Target, 50S ribosomal protein L29 from Bacillus: MDEKTKELMKERINELKSELKQSVEEKEVVQSFINKQEGSIPTVVNDTLRRQIRKLTSNIKSIEASLKHYE

Starting antibody Fv: VH: QVQLVESGGGLVKPGGSLRLSCVSSGFKISKHRMSWVRQAPGGGLEWVANINLDGDKIYYVDSVKGRFTSSRDNTKNSLFLQLNSLRAEDTGIYYCTRNRSFDQNWGQGTLVTVSS VL: DVVLTQSPLSLPVILGQPASISCRSSQSLLILLFPYYFNWFQQRPGQSPRRLIYKVSERASGVPERFSGSGSGTDFTLEISRVEAEDVGIYYCMQDLVSSLTFGQGTKVEIK

Backbone model:
């Protein structure tokens, strides 16, 4: 595998690590908000936040699988 | 909400120059890979340039190398594309994009017309 | 360089019927190294492109379930299970290679 391709793979890995960090941090913020406010926010808002948690969880798993491809 | 707004397009003669801008909001451009993509009238999509995540490498399609230069200004959250030595085949709508593995954002585009 | 070749380039469709678009990559090695970044885009008349499918088969937010993507190696497919009038437009496959965004030529979908 040539040096250009190795460099592109390194850039992809760097992007994935950044996306993973951002997604984990965002999930922690949303989950913390839900935990502090559970039962005291409208059902529609609570459902929206829980859908966001599920989406972030799915994205994190997908990013982790992609990173595993380059191991 | 993520927004990308391109500007700076216009009518210019062959050999002329234009400077395109992309103003971004809702995210920091310094933390994402950004791209320029163009579309000729009635034609398909063509990638023009990628600015990598760290901002230290910029990749260009061969047909524009040496003529186009992209840059970013993190303090203005803006991406720029300098178009020099323009040719008729450079005519099209120019989009800027933010590229992520699970989403991608496009601006509305700015029209560049190169005609005698 | 990677070339994506779409088939067909023009696709007249019948409302309520299925439709299928194929995309083939010229470089299997590069696809193997970057397998998760194959995308399908839709461009409705007068609009900017929007992503329908990412990572070969994942629907983007707000994309109807009638759109599905599949494929492996060098061969990829976008399917519309039941065509609706709003599906008119041009569809592009795209491989994200980090250094470039390689697009297919586009497939124009029109209602018969």
């Amino acid at each position: 595998m040539d040096e250009k391709t190795k460099e592109l793979m390194k850039e992809r890995i760097n992007e994935l690590k950044s996306e993973l960090k951002q997604s984990v941090e965002e999930k922690e913020v949303v989950q913390s908000f839900i935990n502090k406010q559970e039962g005291s926010i409208p059902t529609v808002v609570n459902d929206t936040l829980r859908r966001q948690i599920r989406k972030l969880t799915s994205n994190i798993k997908s990013i982790e699988a992609s990173l595993k491809h380059y191991e | 909400q993520v927004q990308l707004v391109e500007s700076g397009g216009g009518l210019v003669k062959p050999g002329g120059s234009l400077r395109l801008s992309c103003v971004s909001s809702g995210f920091k451009i310094s933390k994402h890979r950004m791209s320029w993509v163009r579309q000729a009238p009635g034609g398909g999509l063509e990638w023009v340039a990628n600015i990598n995540l760290d901002g230290d490498k910029i990749y260009y399609v061969d047909s524009v190398k040496g003529r186009f230069t992209s840059s970013r200004d993190n303090t203005k959250n803006s991406l720029f594309l300098q178009l020099n030595s323009l040719r008729a085949e450079d005519t099209g709508i120019y989009y800027c994009t933010r590229n992520r593995s699970f989403d991608q954002n496009w601006g509305q585009g700015t029209l560049v017309t190169v005609s005698s | 360089d990677v070339v994506l070749t779409q088939s067909p380039l023009s696709l007249p469709v019948i409302l309520g019927q299925p439709a299928s678009i194929s995309c083939r990559s010229s470089q299997s090695l590069l696809i193997l190294l970057f397998p998760y970044y194959f995308n399908w885009f839709q461009q409705r008349p007068g609009q900017s492109p929007r992503r329908l499918i990412y990572k070969v088969s994942e629907r983007a937010s707000g994309v109807p379930e009638r759109f599905s993507g599949s494929g492996s190696g060098t061969d990829f497919t976008l399917e519309i299970s039941r065509v609706e009038a709003e599906d008119v437009g041009i569809y592009y496959c795209m491989q994200d290679l980090v250094s470039s965004l390689t697009f297919g030529q586009g497939t124009k979908v029109e209602i018969k």

The site is helical and rich in charged residues. At the start, the heavy chain meets the target's Glu7, Glu11, Glu15 and Glu19, while the light chain gathers around Leu8 and Arg12 and reaches Ser62, Ser66 and His69. Binder residues carry H: or L: for heavy or light chain, target residues have no prefix, and numbering is sequential along each chain. All structures and binding outcomes here come from computation, not experiment.

## Step 1: H:Leu53

What does H:L53H do in CDR-H2? It is predicted to diminish binding sharply. The leucine packs against Asn14 and Glu15, whereas histidine finds no stable contact. The H:Asp54 hydrogen bond to Asn14 and the H:Lys57 salt bridge to Glu7 also go, suggesting that the flat, polar ring unsettles the loop.

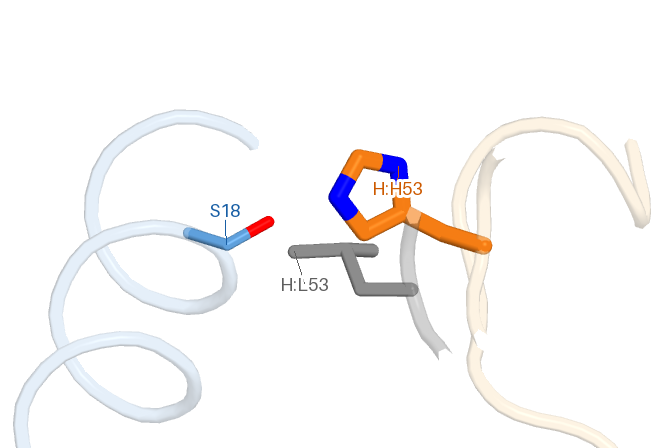
H:L53H near Ser18, with the old binder laid onto the new pose, the old side chain gray, the new one orange and target residues blue. In every panel, a dashed line is a polar contact in that particular model; a bond that most other predictions lack is treated as absent in the text.

## Step 2: L:Val98

How does L:V98A fare in CDR-L3? The modelled interaction gets weaker. Valine lies against Leu8, Glu11 and Arg12, but alanine offers only a backbone hydrogen bond to Arg12, and the salt bridge from L:Asp96 to Arg12 disappears. A methyl group is probably too small to cover this patch.

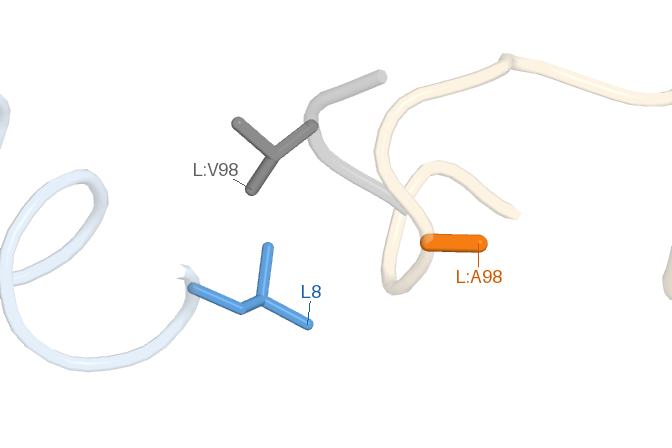
L:V98A beside Leu8, with the old binder laid onto the new pose.

## Step 3: H:Ser101

What follows from H:S101L in CDR-H3? Predicted binding is about unchanged, so the starting design remains the running best. Leucine trades serine's hydrogen bonds to Glu19 for packing on Glu15, Leu16 and Glu19. H:Arg100 gains a salt bridge to Glu19, while H:Arg33 stops packing on Glu15. The gains and losses appear to cancel.

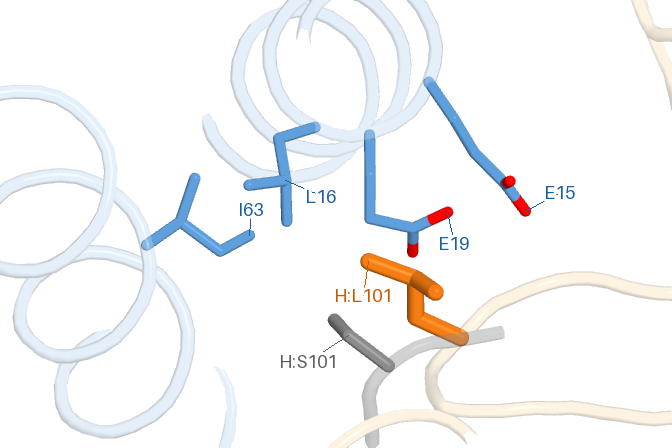
H:S101L with Glu15, Leu16, Glu19 and Ile63.

## Step 4: L:Tyr37

What happens with L:Y37F in CDR-L1? The variant is far less likely to bind, by the model. Tyrosine rests against Arg12, but phenylalanine meets Tyr70 in a shifted pose, and CDR-H2 loses contacts with Asn14 and Glu15. Only a hydroxyl is removed, so that group may help seat the ring beside the charged arginine.

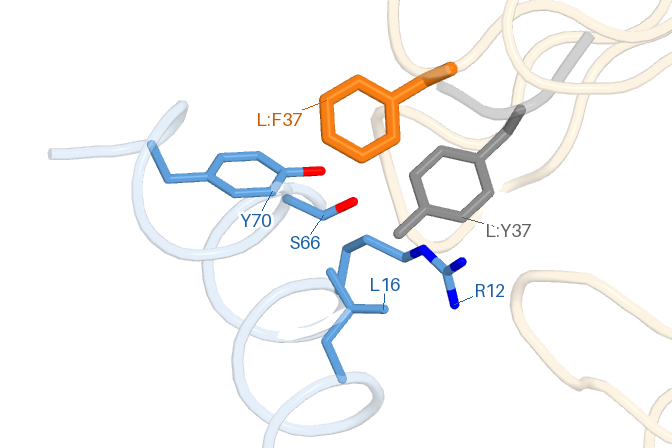
L:Y37F with Arg12, Leu16, Ser66 and Tyr70.

## Step 5: H:Tyr59

What is the effect of H:Y59W in CDR-H2? It is computed to be strongly unfavorable. Tyrosine packs on Leu8 and hydrogen-bonds to Glu11; with tryptophan, the antibody cannot be placed reliably on the target. The bulkier ring may be unable to put its hydrogen-bond donor where the hydroxyl sits.

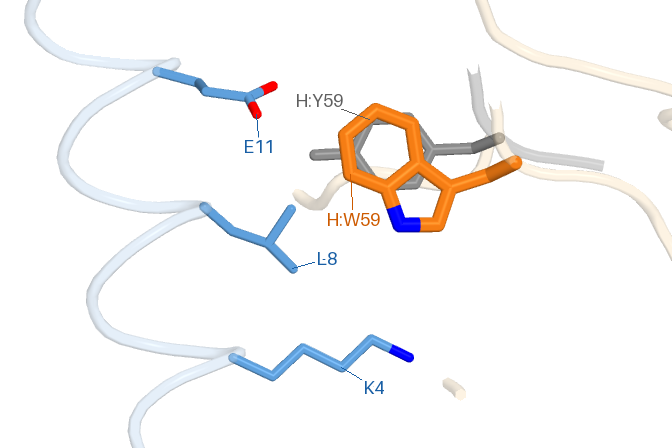
H:Y59W laid onto the earlier design's pose, with Lys4, Leu8 and Glu11.

## Step 6: H:Arg100

How does CDR-H3 respond to H:R100M? The modelled interaction gets much weaker, and no dependable pose emerges. Arginine only grazes Glu19 and Gln22, so direct contacts do not explain a drop this large. A nonpolar side chain may suit these polar surroundings poorly.

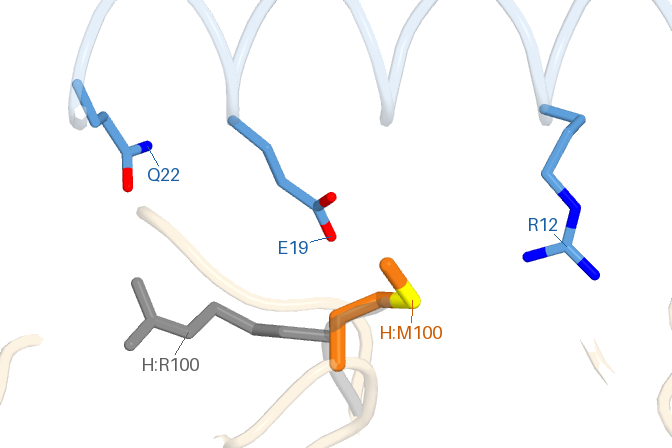
H:R100M laid onto the earlier design's pose, with Arg12, Glu19 and Gln22.

## Step 7: H:Tyr59

What about the smaller side chain of H:Y59N? It is predicted to diminish binding greatly, leaving the pose uncertain. Asparagine can form hydrogen bonds but is probably too short to span Leu8 and Glu11. Together with tryptophan, this suggests a need for tyrosine's particular shape and reach.

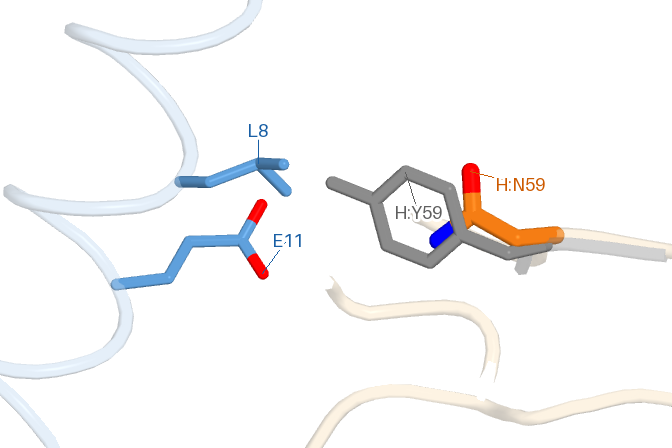
H:Y59N laid onto the earlier design's pose, with Leu8 and Glu11.

## Step 8: L:Val98

What does L:V98P bring? It is predicted to boost binding and becomes the running best. Proline keeps valine's packing on Leu8, Glu11 and Arg12, although H:Leu53 leaves Glu15 and H:Tyr59 leaves Leu8. The contacts do not account for the gain; the ring may stiffen CDR-L3 while covering the same patch.

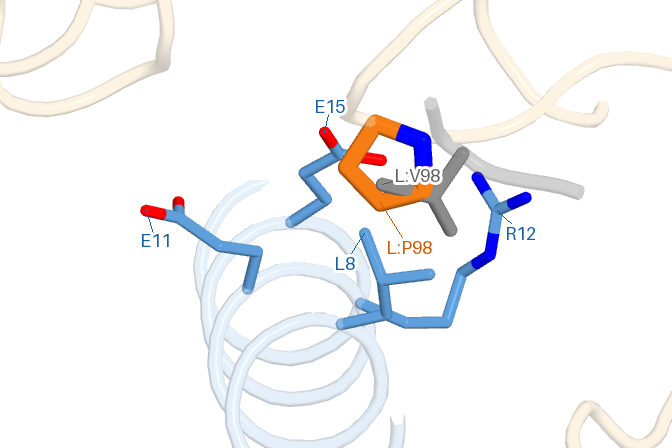
L:V98P with Leu8, Glu11, Arg12 and Glu15.

## Step 9: H:Ser101

How does H:S101P compare, with L:Pro98 in place? It is computed to be roughly neutral and is not kept. Proline has neither a hydroxyl nor a backbone NH, and it packs on Glu19 where serine forms hydrogen bonds. Those bonds seem replaceable.

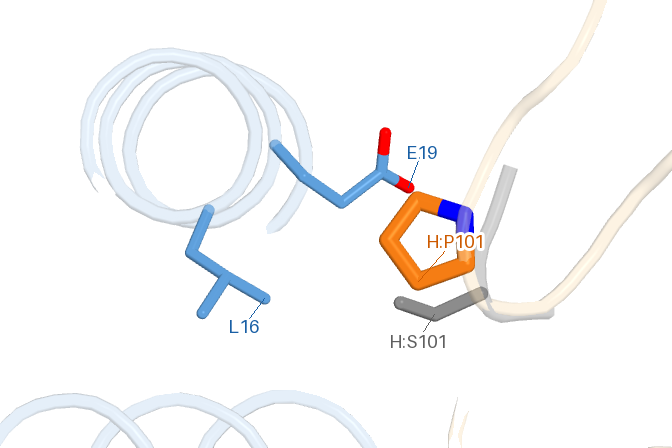
H:S101P with Leu16 and Glu19.

## Step 10: L:Pro98

What comes of L:P98H? By the model, this variant is much less likely to bind than the running best. Histidine keeps the packing on Leu8 but loses Glu11 and Arg12, and the L:Asp96 salt bridge to Arg12 breaks. Given the alanine result, the position seems to suit a compact, nonpolar side chain of intermediate size.

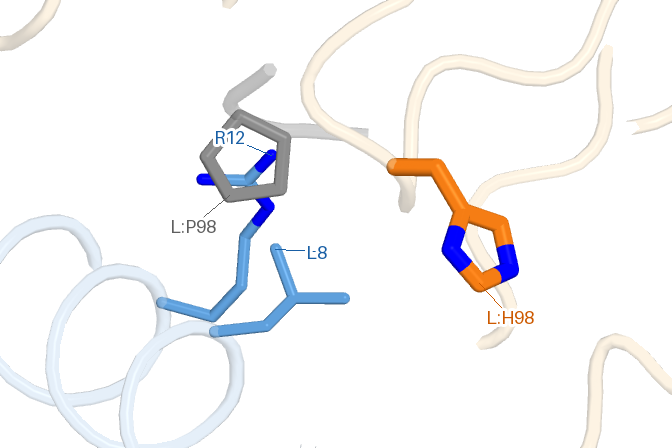
L:P98H with Leu8 and Arg12, the old binder laid onto the new pose.

## Step 11: L:Ser99

What does L:S99I change in CDR-L3? The modelled interaction stays about as strong, so serine remains. Serine hardly reaches Leu8, while isoleucine packs on both Leu8 and Lys4. H:Tyr59 gains contact with Glu7 and L:Asp1 pairs with Lys4, but losing the L:Asp96 salt bridge to Arg12 may offset these additions.

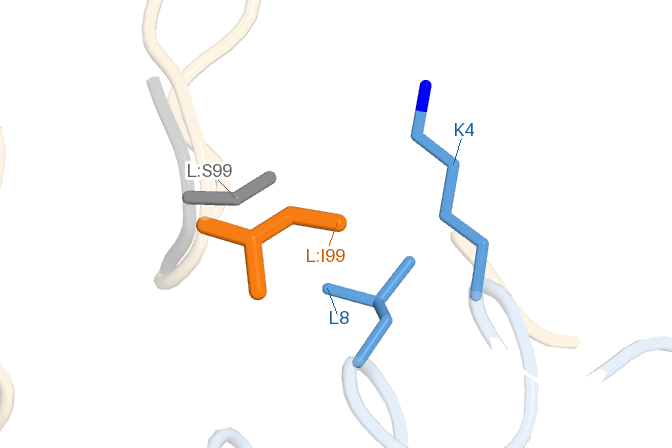
L:S99I with Lys4 and Leu8.

## Step 12: H:His32

How does H:H32N fare in CDR-H1? It is computed to be favorable and joins L:Pro98 in the running best. Histidine merely brushes Gln22, whereas asparagine hydrogen-bonds to it, a natural pairing of amides. H:Arg100 also gains a salt bridge to Glu26, and L:Pro98 reaches Glu15. These gains plausibly outweigh the new proximity of H:Lys31 to the like-charged Lys21.

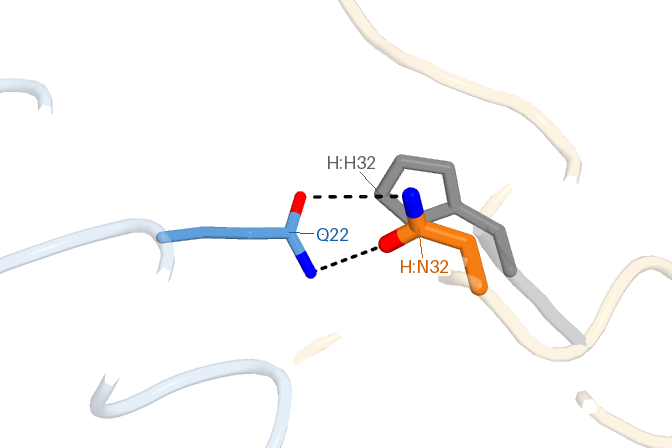
H:H32N with Gln22.

## Step 13: H:Ser101

What does H:S101L do alongside L:Pro98 and H:Asn32? The modelled interaction gets stronger, and leucine is carried forward. It keeps the backbone hydrogen bond to Glu19 while giving up the hydroxyl's. H:Arg100 loses a hydrogen bond to Gln22 and gains a salt bridge to Glu19.

That bridge also appears in step 3, where the same substitution is neutral but the backbone bond is lost. Retaining that bond may matter, and leucine's benefit appears to depend on the rest of the design.

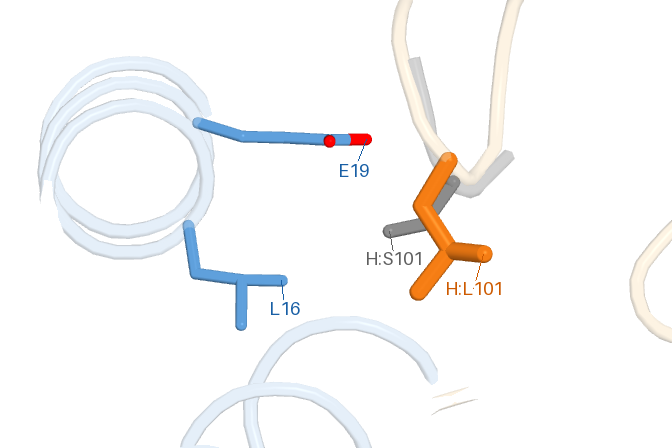
H:S101L with Leu16 and Glu19.

## Step 14: H:Phe102

What follows from H:F102H in CDR-H3? Predicted binding holds about level, and phenylalanine stays. Both residues pack on Asn59 and Ile63 and hydrogen-bond to Glu19 through the backbone. Histidine adds a side-chain bond to Glu19 but loses packing on Ser62, apparently an even exchange.

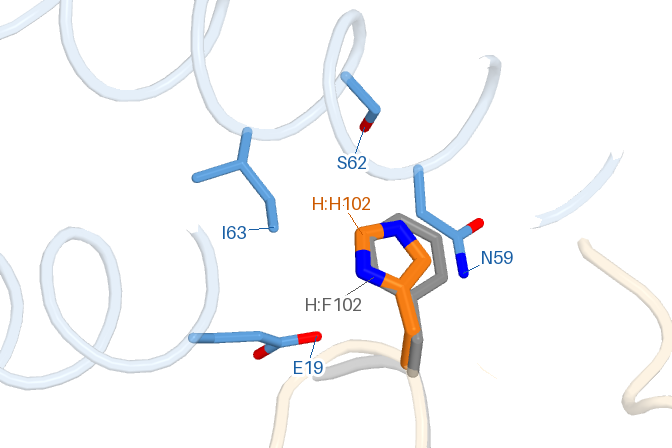
H:F102H with Glu19, Asn59, Ser62 and Ile63.

## Step 15: H:Arg100

What is the effect of H:R100Q? The variant is about as likely to bind, by the model, and is not adopted. Glutamine still packs on Glu19 but loses the salt bridges to Glu19 and Glu26, so positive charge seems dispensable here. Its polarity may explain why it fares better than methionine, though the two are tested in different backgrounds.

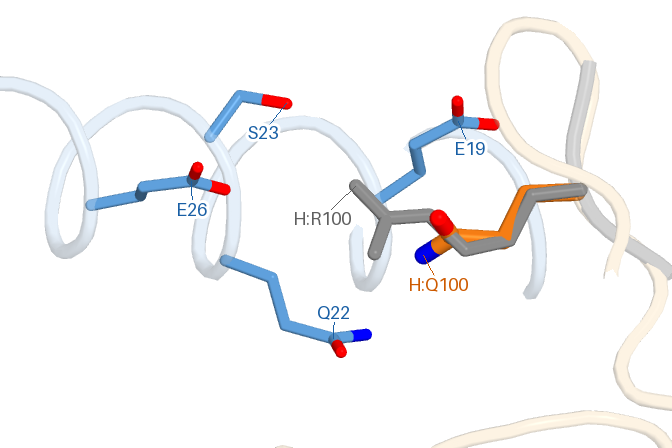
H:R100Q with Glu19, Gln22, Ser23 and Glu26.

## The resulting design

The overall best carries H:H32N/H:S101L/L:V98P. It is predicted to bind far better than the starting design, and its interface is modelled with confidence.

Final sequence: VH: QVQLVESGGGLVKPGGSLRLSCVSSGFKISKNRMSWVRQAPGGGLEWVANINLDGDKIYYVDSVKGRFTSSRDNTKNSLFLQLNSLRAEDTGIYYCTRNRLFDQNWGQGTLVTVSS VL: DVVLTQSPLSLPVILGQPASISCRSSQSLLILLFPYYFNWFQQRPGQSPRRLIYKVSERASGVPERFSGSGSGTDFTLEISRVEAEDVGIYYCMQDLPSSLTFGQGTKVEIK

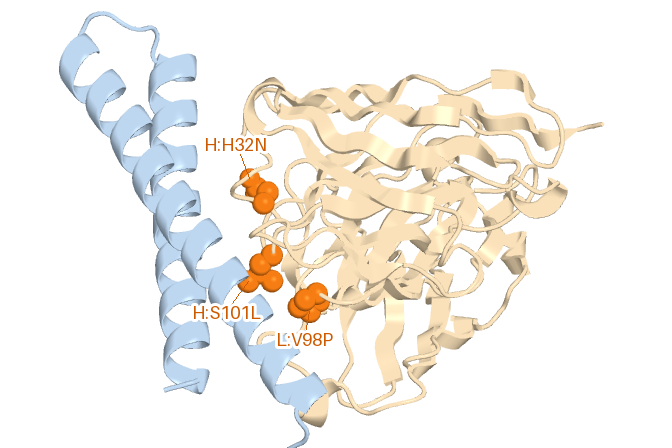
The whole final complex, with the target pale blue, the binder pale orange and side chains that differ from the start as orange spheres.

## What this target wants

Around Leu8, Glu11 and Arg12, the predictions favor compact, nonpolar packing from L:98, with proline ahead of valine, and tyrosines at L:37 and H:59. Keep leucine at H:53, against Asn14 and Ser18. The final model also pairs L:Asp96 with Arg12, H:Arg33 with Glu15, and H:Lys57 with Glu7 and Glu11, though these binder residues are never substituted.

Around Glu19 and Gln22, the predictions favor asparagine at H:32 and, once H:Asn32 and L:Pro98 are present, leucine at H:101. A long polar side chain, arginine or glutamine, suits H:100, and either phenylalanine or histidine can supply the ring at H:102 against Asn59 and Ile63.

The predictions argue against histidine at H:53 or L:98, alanine at L:98, methionine at H:100, phenylalanine at L:37, and tryptophan or asparagine at H:59. Extra contacts alone do not ensure stronger predicted binding, so judge each substitution also by what its neighbors gain or lose.